# Mutating a nanobody against a biotin carboxyl carrier protein

The target was the biotin carboxyl carrier protein subunit of acetyl-CoA carboxylase from Bacteroidota.

Target sequence: MKKKENKLEKLNINYSEYTTRLSSKFKERVSYKPVDKTRLMSFIPGTIIEILIAEGDKVCKGDEILVLEAMKMKNRIKSPVEGLVKSINVELNEKVPKGKVLIEIDLEA

Starting nanobody (VHH), numbered sequentially along the chain: DVQLQASGGGSVQAGGSLRLSCVASQNISSLYAMGWYRQVPGSQRERVALISNTYISYAGSVEGRFTISRDNAKNSIYLQMNNLKPEDSAVYYCRAIKGSSYWGQGTQVTVSS

Here is the predicted structure of the unmutated complex.
């Protein structure tokens, strides 16, 4: 009876990876709507301790963009989409609140 | 404004090594990041390696063969390129990031088979 649960865990891992790809594709479609993935916002308050991109950079999904330090944890922020960096709205060592727009990305279809 | 001067390019046979150097006009510890990029004619510049105070990354095509490093005392970064391949031939550019990008003049790397 125990063996069946291991298959579900593996399927969940694959489903998570598949969902991530699908979510990125859906978010691109939905970005013609109010929720805009091209505006990368802070999920928690913290301090910007690294900025790894500049305006005009080409980024791919998963590229590391900046590091947000919150509660002594270093959160590596990655691009959710492929595109060009349109603007960087933060500076190194800036303390940012939840919901601050950090980076804007131009999809350039 | 950050001025950058890259050097160390040249011609080498496949399997060989080269070391690129880039000197910045100001204290590199105040920059967000620095890196090496390369470009072949007709293509966009592509990132080769990036270094910051706490972070180093490489393009997959060079990982394990290239090593980026920096020397804050000399305001310099370096790219050690080992086991060079003909597809590594390009003009290599040094870059500094601080809100905007600052680019050095290119240095040609040519790897013959």
């Amino acid at each position: 009876m125990k063996k069946k649960e291991n298959k579900l865990e593996k399927l969940n891992i694959n489903y998570s990876e598949y969902t991530t790809r699908l979510s990125s594709k859906f978010k691109e479609r939905v970005s013609y709507k109010p929720v805009d993935k091209t505006r990368l916002m802070s999920f928690i308050p913290g301090t910007i301790i690294e900025i790894l991109i500049a305006e005009g950079d080409k980024v791919c999904k998963g590229d590391e963009i900046l590091v947000l330090e919150a509660m002594k944890m270093k959160n590596r922020i990655k691009s959710p989409v492929e595109g060009l960096v349109k603007s960087i709205n933060v500076e190194l060592n800036e303390k940012v609140p939840k919901g601050k727009v950090l980076i804007e990305i131009d999809l350039e279809a | 404004d950050v001025q950058l001067q890259a050097s160390g390019g040249g011609s080498v046979q496949a399997g060989g090594s080269l070391r690129l150097s880039c000197v910045a006009s100001q204290n590199i510890s105040s920059l967000y990041a620095m890196g090496w990029y390369r470009q072949v004619p007709g293509s966009q510049r592509e990132r080769v390696a990036l270094i910051s105070n706490t972070y180093i990354s490489y393009a997959g095509s060079v990982e394990g063969r290239f090593t980026i490093s920096r020397d804050n005392a000399k305001n310099s970064i370096y790219l050690q390129m080992n086991n060079l391949k003909p597809e590594d031939s390009a003009v290599y550019y040094c870059r500094a990031i601080k809100g905007s990008s600052y680019w050095g003049q290119g240095t040609q790397v040519t790897v013959s088979s």

All structures and binding effects here are computed predictions that only experiments could confirm.

## The CDR loops around target E50, A54 and D57

Step 1, S52H+T54K in CDR2, was disfavored by the calculation. In the starting design, which served as the baseline, S52 and T54 both hydrogen-bonded to target E50, and T54 also did so through its backbone. The variant could not be placed reliably on the target. Small hydroxyl groups suit a nearby carboxylate, and the larger replacements may not have fitted, despite lysine's complementary charge.

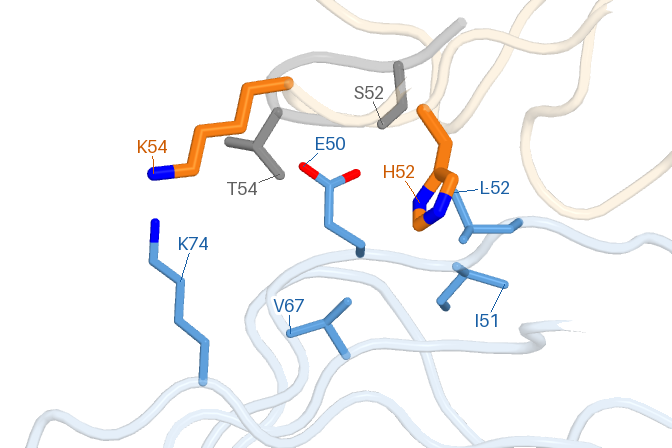
S52H+T54K laid onto the baseline pose, with old side chains in gray, new ones in orange, and target E50, I51, L52, V67 and K74 in blue. These views use one predicted model apiece and draw its polar contacts as dashes; the text goes by what most predictions agree on, which may be fewer bonds.

Step 2 introduced G99N in CDR3, and computed binding went down. G99 had only grazed target A54, E55 and I88, yet with asparagine no dependable binding mode emerged. The loop may have needed glycine's small size or backbone freedom.

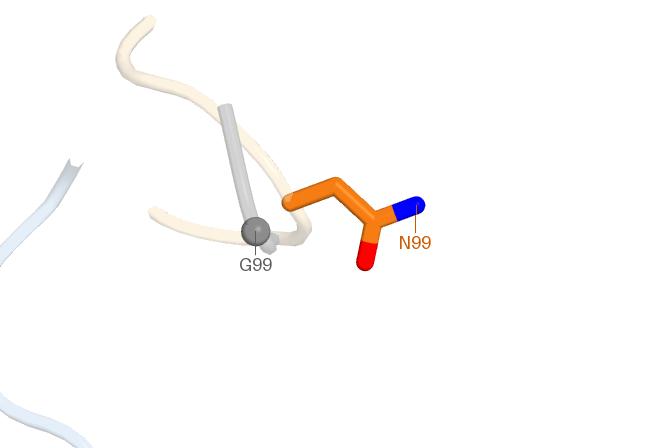
G99N, with no target residue near enough to be drawn.

With R95Y+S101L in step 3, the modelled interface deteriorated. In CDR3, R95 had formed a salt bridge with target D57, while S101 had just brushed target A54. The variant's position was uncertain. Losing the charge pair was a plausible cause, though the mutations were not tested separately.

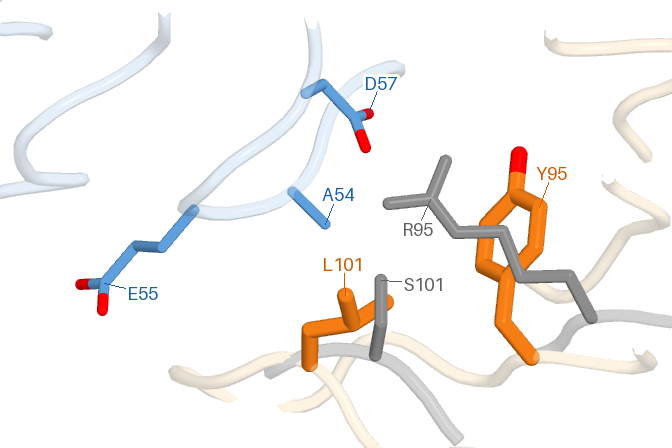
R95Y+S101L beside target A54, E55 and D57.

The calculation disfavored G99D in step 4. Glycine's faint contacts with target A54, E55 and I88 gave way to an unresolved pose. Repulsion from E55 was conceivable, but neutral asparagine had also lost ground, so the removal of glycine was the simpler explanation.

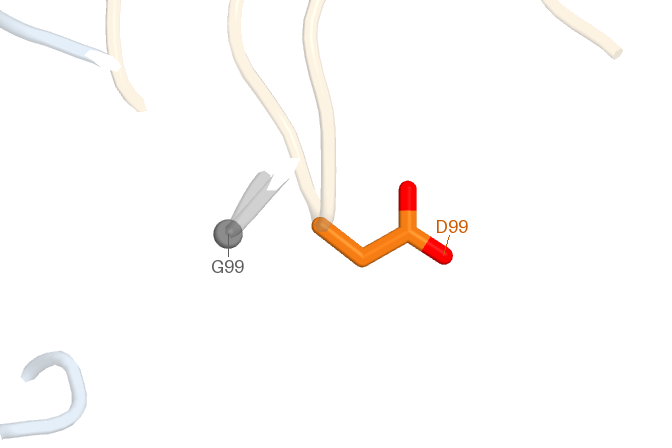
G99D, with no target residue within drawing range.

Step 5 combined Y32I+R95A, and computed binding fell. Y32 in CDR1 had rested against target I51 and L92, and R95 had paired with target D57. No convincing complex was predicted once both the aromatic ring and the positive charge were gone, and either loss could have been responsible.

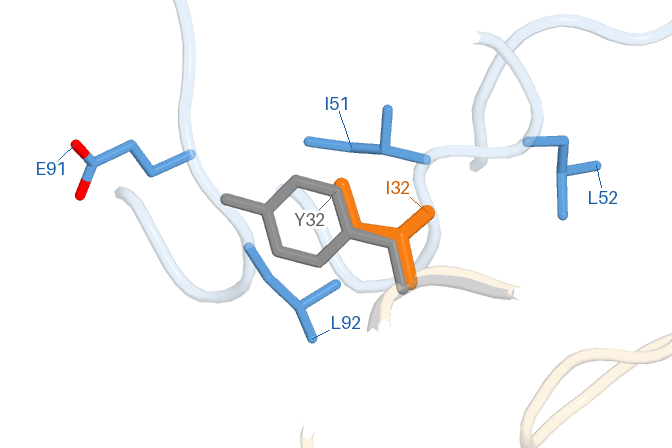
Y32I overlaid on the baseline pose, near target I51, L52, E91 and L92.

In step 6, S52F+N53H made the modelled interface deteriorate. S52 had hydrogen-bonded to target E50, which N53 only skimmed, and the variant had no well-defined placement. Phenylalanine cannot replace serine's side-chain hydrogen bond and may have crowded the site, although a contribution from H53 could not be excluded.

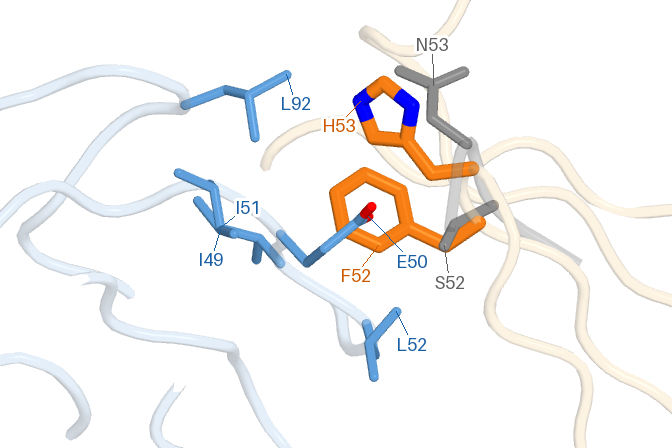
S52F+N53H laid onto the baseline pose, with target I49, E50, I51, L52 and L92.

Step 7, N53R+S100P, was favored by the calculation. R53 in CDR2 made only marginal contact with target E50, as the asparagine had. In CDR3, S100 had grazed target A54, whereas P100 made no lasting contact. The contacts did not explain the gain; attraction between arginine and the acidic surface, or a stiffer loop, might have contributed. Both mutations entered the baseline.

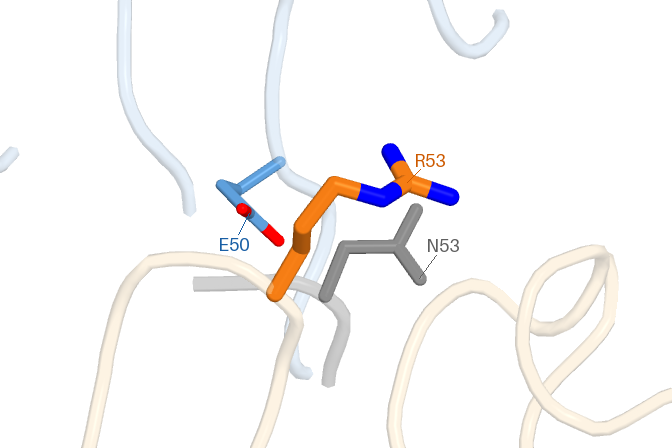
N53R next to target E50.

## The hydrophobic patch around target L52 and I53

Step 8 brought in A33F+Y55L, and computed binding went up. In CDR1, A33 had scarcely reached target I51 and L52, while F33 settled against L52. In CDR2, L55 kept tyrosine's packing with target L52 and R76 but gave up its contact and hydrogen bond with target E64.

The nanobody also shifted. Its framework residue R47 gained hydrogen bonds to the backbone of target L52 and E64, and the R53 backbone bonded to target E50, while Y32 and I97 lost their packing against target I51 and I53, respectively. Better enclosure of L52 and the new hydrogen bonds probably outweighed the losses. Neither mutation could be credited alone, and both were carried forward.

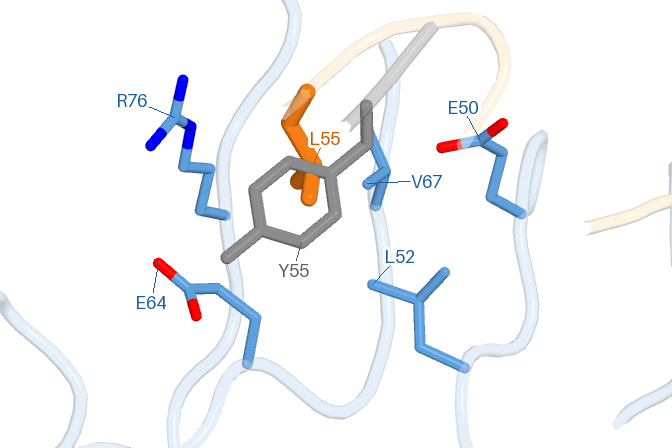
Y55L among target E50, L52, E64, V67 and R76.

After F33M+R53K in step 9, computed binding was about the same. M33 lay against target L52 as phenylalanine had. K53 kept the backbone hydrogen bond to target E50 but lacked the salt bridge to E50 and the bond to the target I49 backbone that arginine showed in this comparison. Binder I97 regained packing with target I53, while binder L50 lost it with target L52. These chemically similar replacements seemed tolerable together, and the baseline was left unchanged.

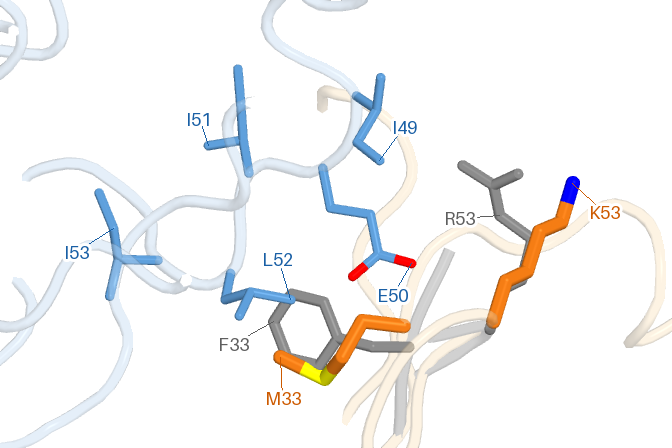
F33M+R53K with target I49, E50, I51, L52 and I53.

Step 10 made the single CDR3 mutation I97F, and the modelled interface improved greatly. I97 had no persistent target contact in the baseline, whereas F97 lightly touched target I51, I53 and A54. Elsewhere, binder S57 gained packing against target E64. Such modest contacts did not fully explain so large a gain, though the bigger ring may have filled space beside the hydrophobic patch or steadied the loop. I97F joined the baseline.

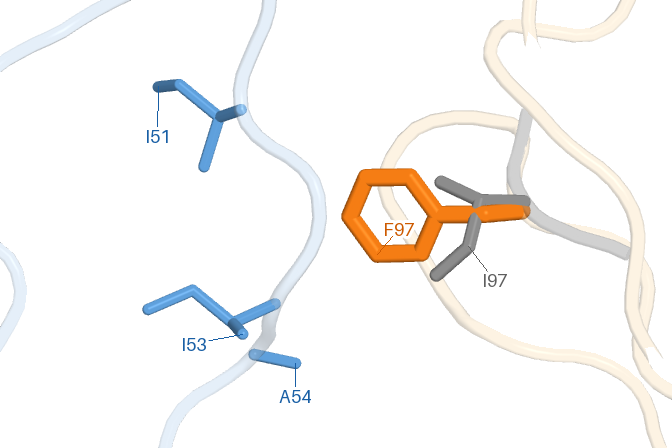
I97F facing target I51, I53 and A54.

F33D+R53K, step 11, was strongly disfavored by the calculation. F33 had covered target L52 and the R53 backbone had bonded to target E50, but the variant found no trustworthy pose. Since K53 had been tolerated alongside M33, suspicion fell on placing a charged aspartate against leucine, though F33D was never tested alone.

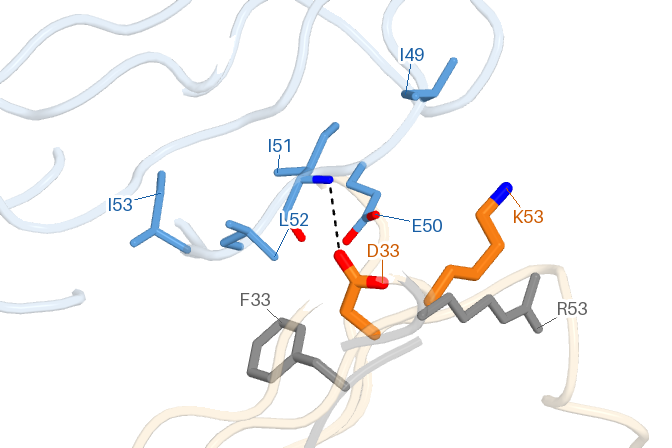
F33D+R53K near target I49, E50, I51, L52 and I53.

Computed binding went down with L55M in step 12. Methionine retained leucine's contacts with target L52 and R76 and also reached target E64. However, the R53 backbone lost its hydrogen bond to target E50, and T54 no longer leaned on target K74. The longer side chain appeared to gain its extra contact at the expense of neighboring CDR2 residues.

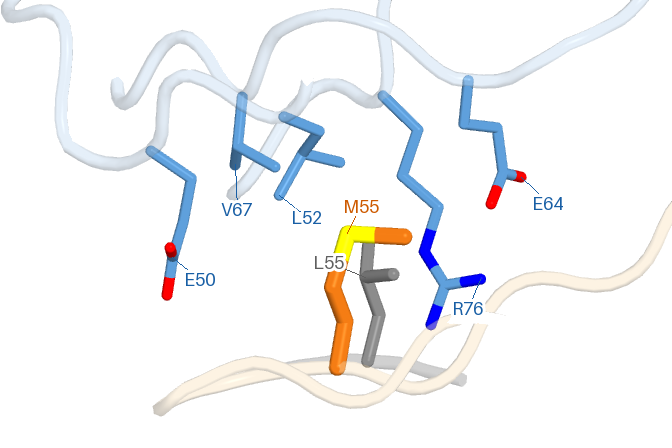
L55M among target E50, L52, E64, V67 and R76.

## CDR2 against target E50 and E64

In step 13, T54R+L55D caused the modelled interface to deteriorate sharply. T54 had hydrogen-bonded to target E50 and nestled against it and target K74, while L55 had contacted target L52 and R76. No reliable arrangement was found for the variant. Arginine may have been too large, or aspartate too polar beside L52, even though each had an opposite charge nearby.

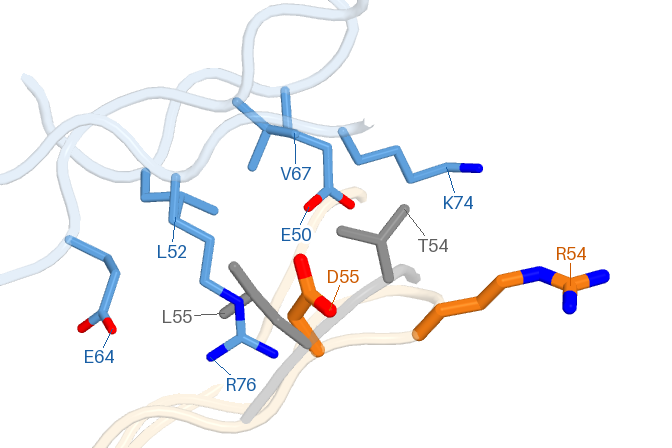
T54R+L55D overlaid on the baseline pose, with target E50, L52, E64, V67, K74 and R76.

Step 14 paired S52Y+S57T, and computed binding dropped steeply. S52 had hydrogen-bonded to target E50, and S57 had both bonded to and packed against target E64. The variant's docking was unresolved. Both replacements kept a hydroxyl group, suggesting a problem of size or geometry. That fitted the earlier bulky replacements of S52, although each had come with another mutation.

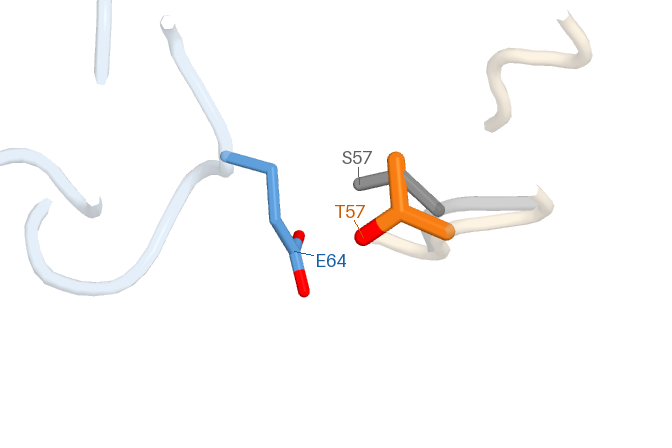
S57T laid onto the baseline pose beside target E64.

The calculation strongly disfavored T54D+L55M in step 15. D54 replaced threonine's hydrogen bonds and packing with a negative charge close to target E50. M55 again contacted target L52, E64 and R76, and the R53 backbone again lost its bond to E50. Because L55M alone had cost less, the additional damage pointed to T54D, probably through charge repulsion and the missing hydrogen bonds.

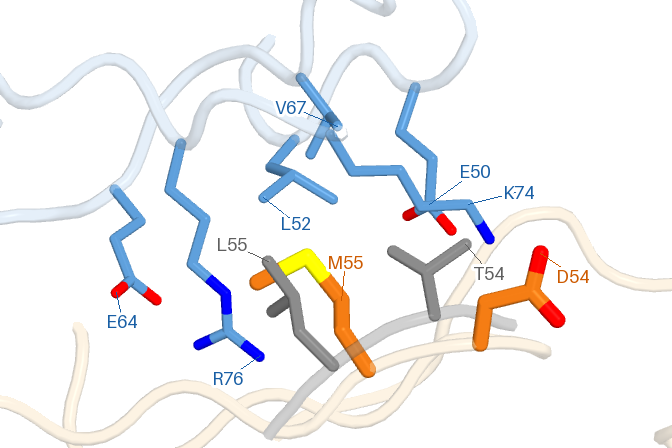
T54D+L55M with target E50, L52, E64, V67, K74 and R76.

## Contacts with target L92, D57 and L52

With Y32W+R95I in step 16, computed binding went far down. Y32 had lain against target L92, and R95 had supplied the salt bridge to target D57. The variant could not be positioned with any certainty. Like tyrosine and alanine before it, isoleucine removed the charge at binder position 95, but the larger ring of W32 could also have interfered.

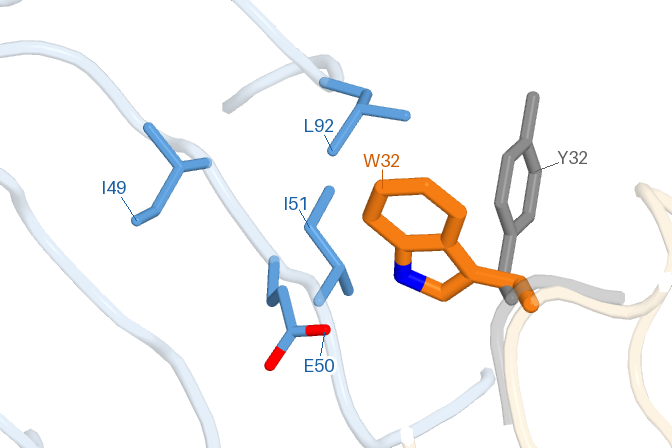
Y32W overlaid on the baseline pose, near target I49, E50, I51 and L92.

Step 17 introduced L50P in CDR2, and the modelled interface deteriorated. Proline still met target L52, as leucine had, but the pose moved. Y32 gained packing with target I51 and a hydrogen bond to the target L92 backbone, and F33 reached target I53. Meanwhile, framework E46 lost its salt bridge with target K58, and R47 lost its bonds to the backbone of target L52 and E64. The new CDR1 contacts apparently did not compensate for those framework interactions.

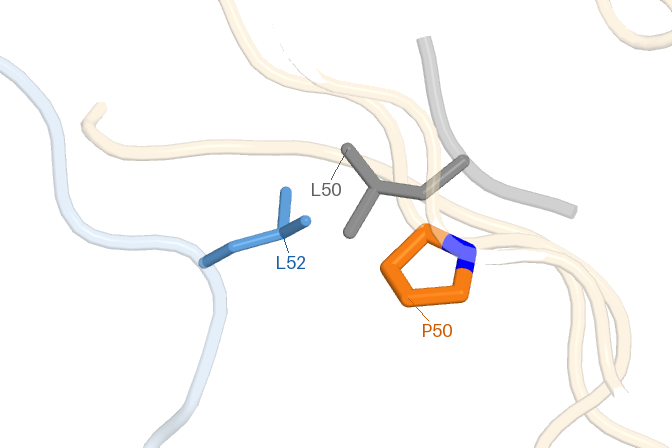
L50P beside target L52.

Step 18, F33W+L50V, was heavily disfavored by the calculation. F33 and L50 had both pressed against target L52, and in the shifted pose neither replacement did. W33 instead contacted target A54 and hydrogen-bonded to the target I53 backbone, while V50 merely brushed target D57. The salt bridge from E46 to target K58 disappeared, as did the backbone bonds from R53 and T54 to target E50. Enlarging one side chain while shrinking the other probably spoiled the fit around L52.

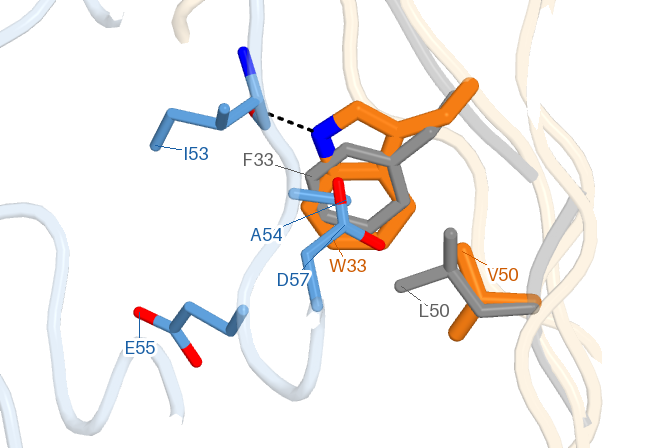
F33W+L50V with the baseline binder laid onto the new pose, showing target I53, A54, E55 and D57.

## What the target wants from a binder

The best design was the baseline reached in step 10, carrying A33F+N53R+Y55L+I97F+S100P. Its computed binding was far above that of the starting nanobody, and its interface was predicted with confidence.

Final sequence: DVQLQASGGGSVQAGGSLRLSCVASQNISSLYFMGWYRQVPGSQRERVALISRTLISYAGSVEGRFTISRDNAKNSIYLQMNNLKPEDSAVYYCRAFKGPSYWGQGTQVTVSS

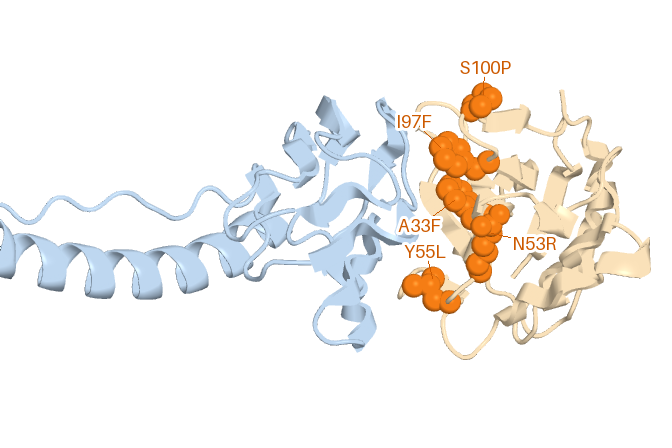
The whole final complex, with the target in pale blue, the binder in pale orange and side chains that differ from the start as orange spheres.

The predictions favored a well-fitted hydrophobic surround for target L52, supplied by binder F33, L50 and L55, with Y32 against target L92. Methionine was tolerated at position 33 alongside R53K but disfavored at 55. Phenylalanine at 97 gave the clearest gain from a single mutation, despite its light contact.

Around that patch, the favored designs met the target's acidic residues with small hydroxyl side chains and a positive charge: S52 and T54 at target E50, S57 at target E64, and R95 at target D57. The R53 backbone also bonded to E50. The framework took part as well, with E46 paired to target K58 and R47 bonded to the target backbone.

The calculation disfavored proline at binder position 50, aspartate at 54, and asparagine or aspartate in place of G99. Paired mutations also argued, less directly, against bulky residues at 52, long basic ones at 54, aspartate at 33 or 55, tryptophan at 33 together with valine at 50, and removal of the charge at 95. Overall, the predictions favored added hydrophobic contact when it preserved the hydrogen bonds to target E50 and the polar contacts of the framework.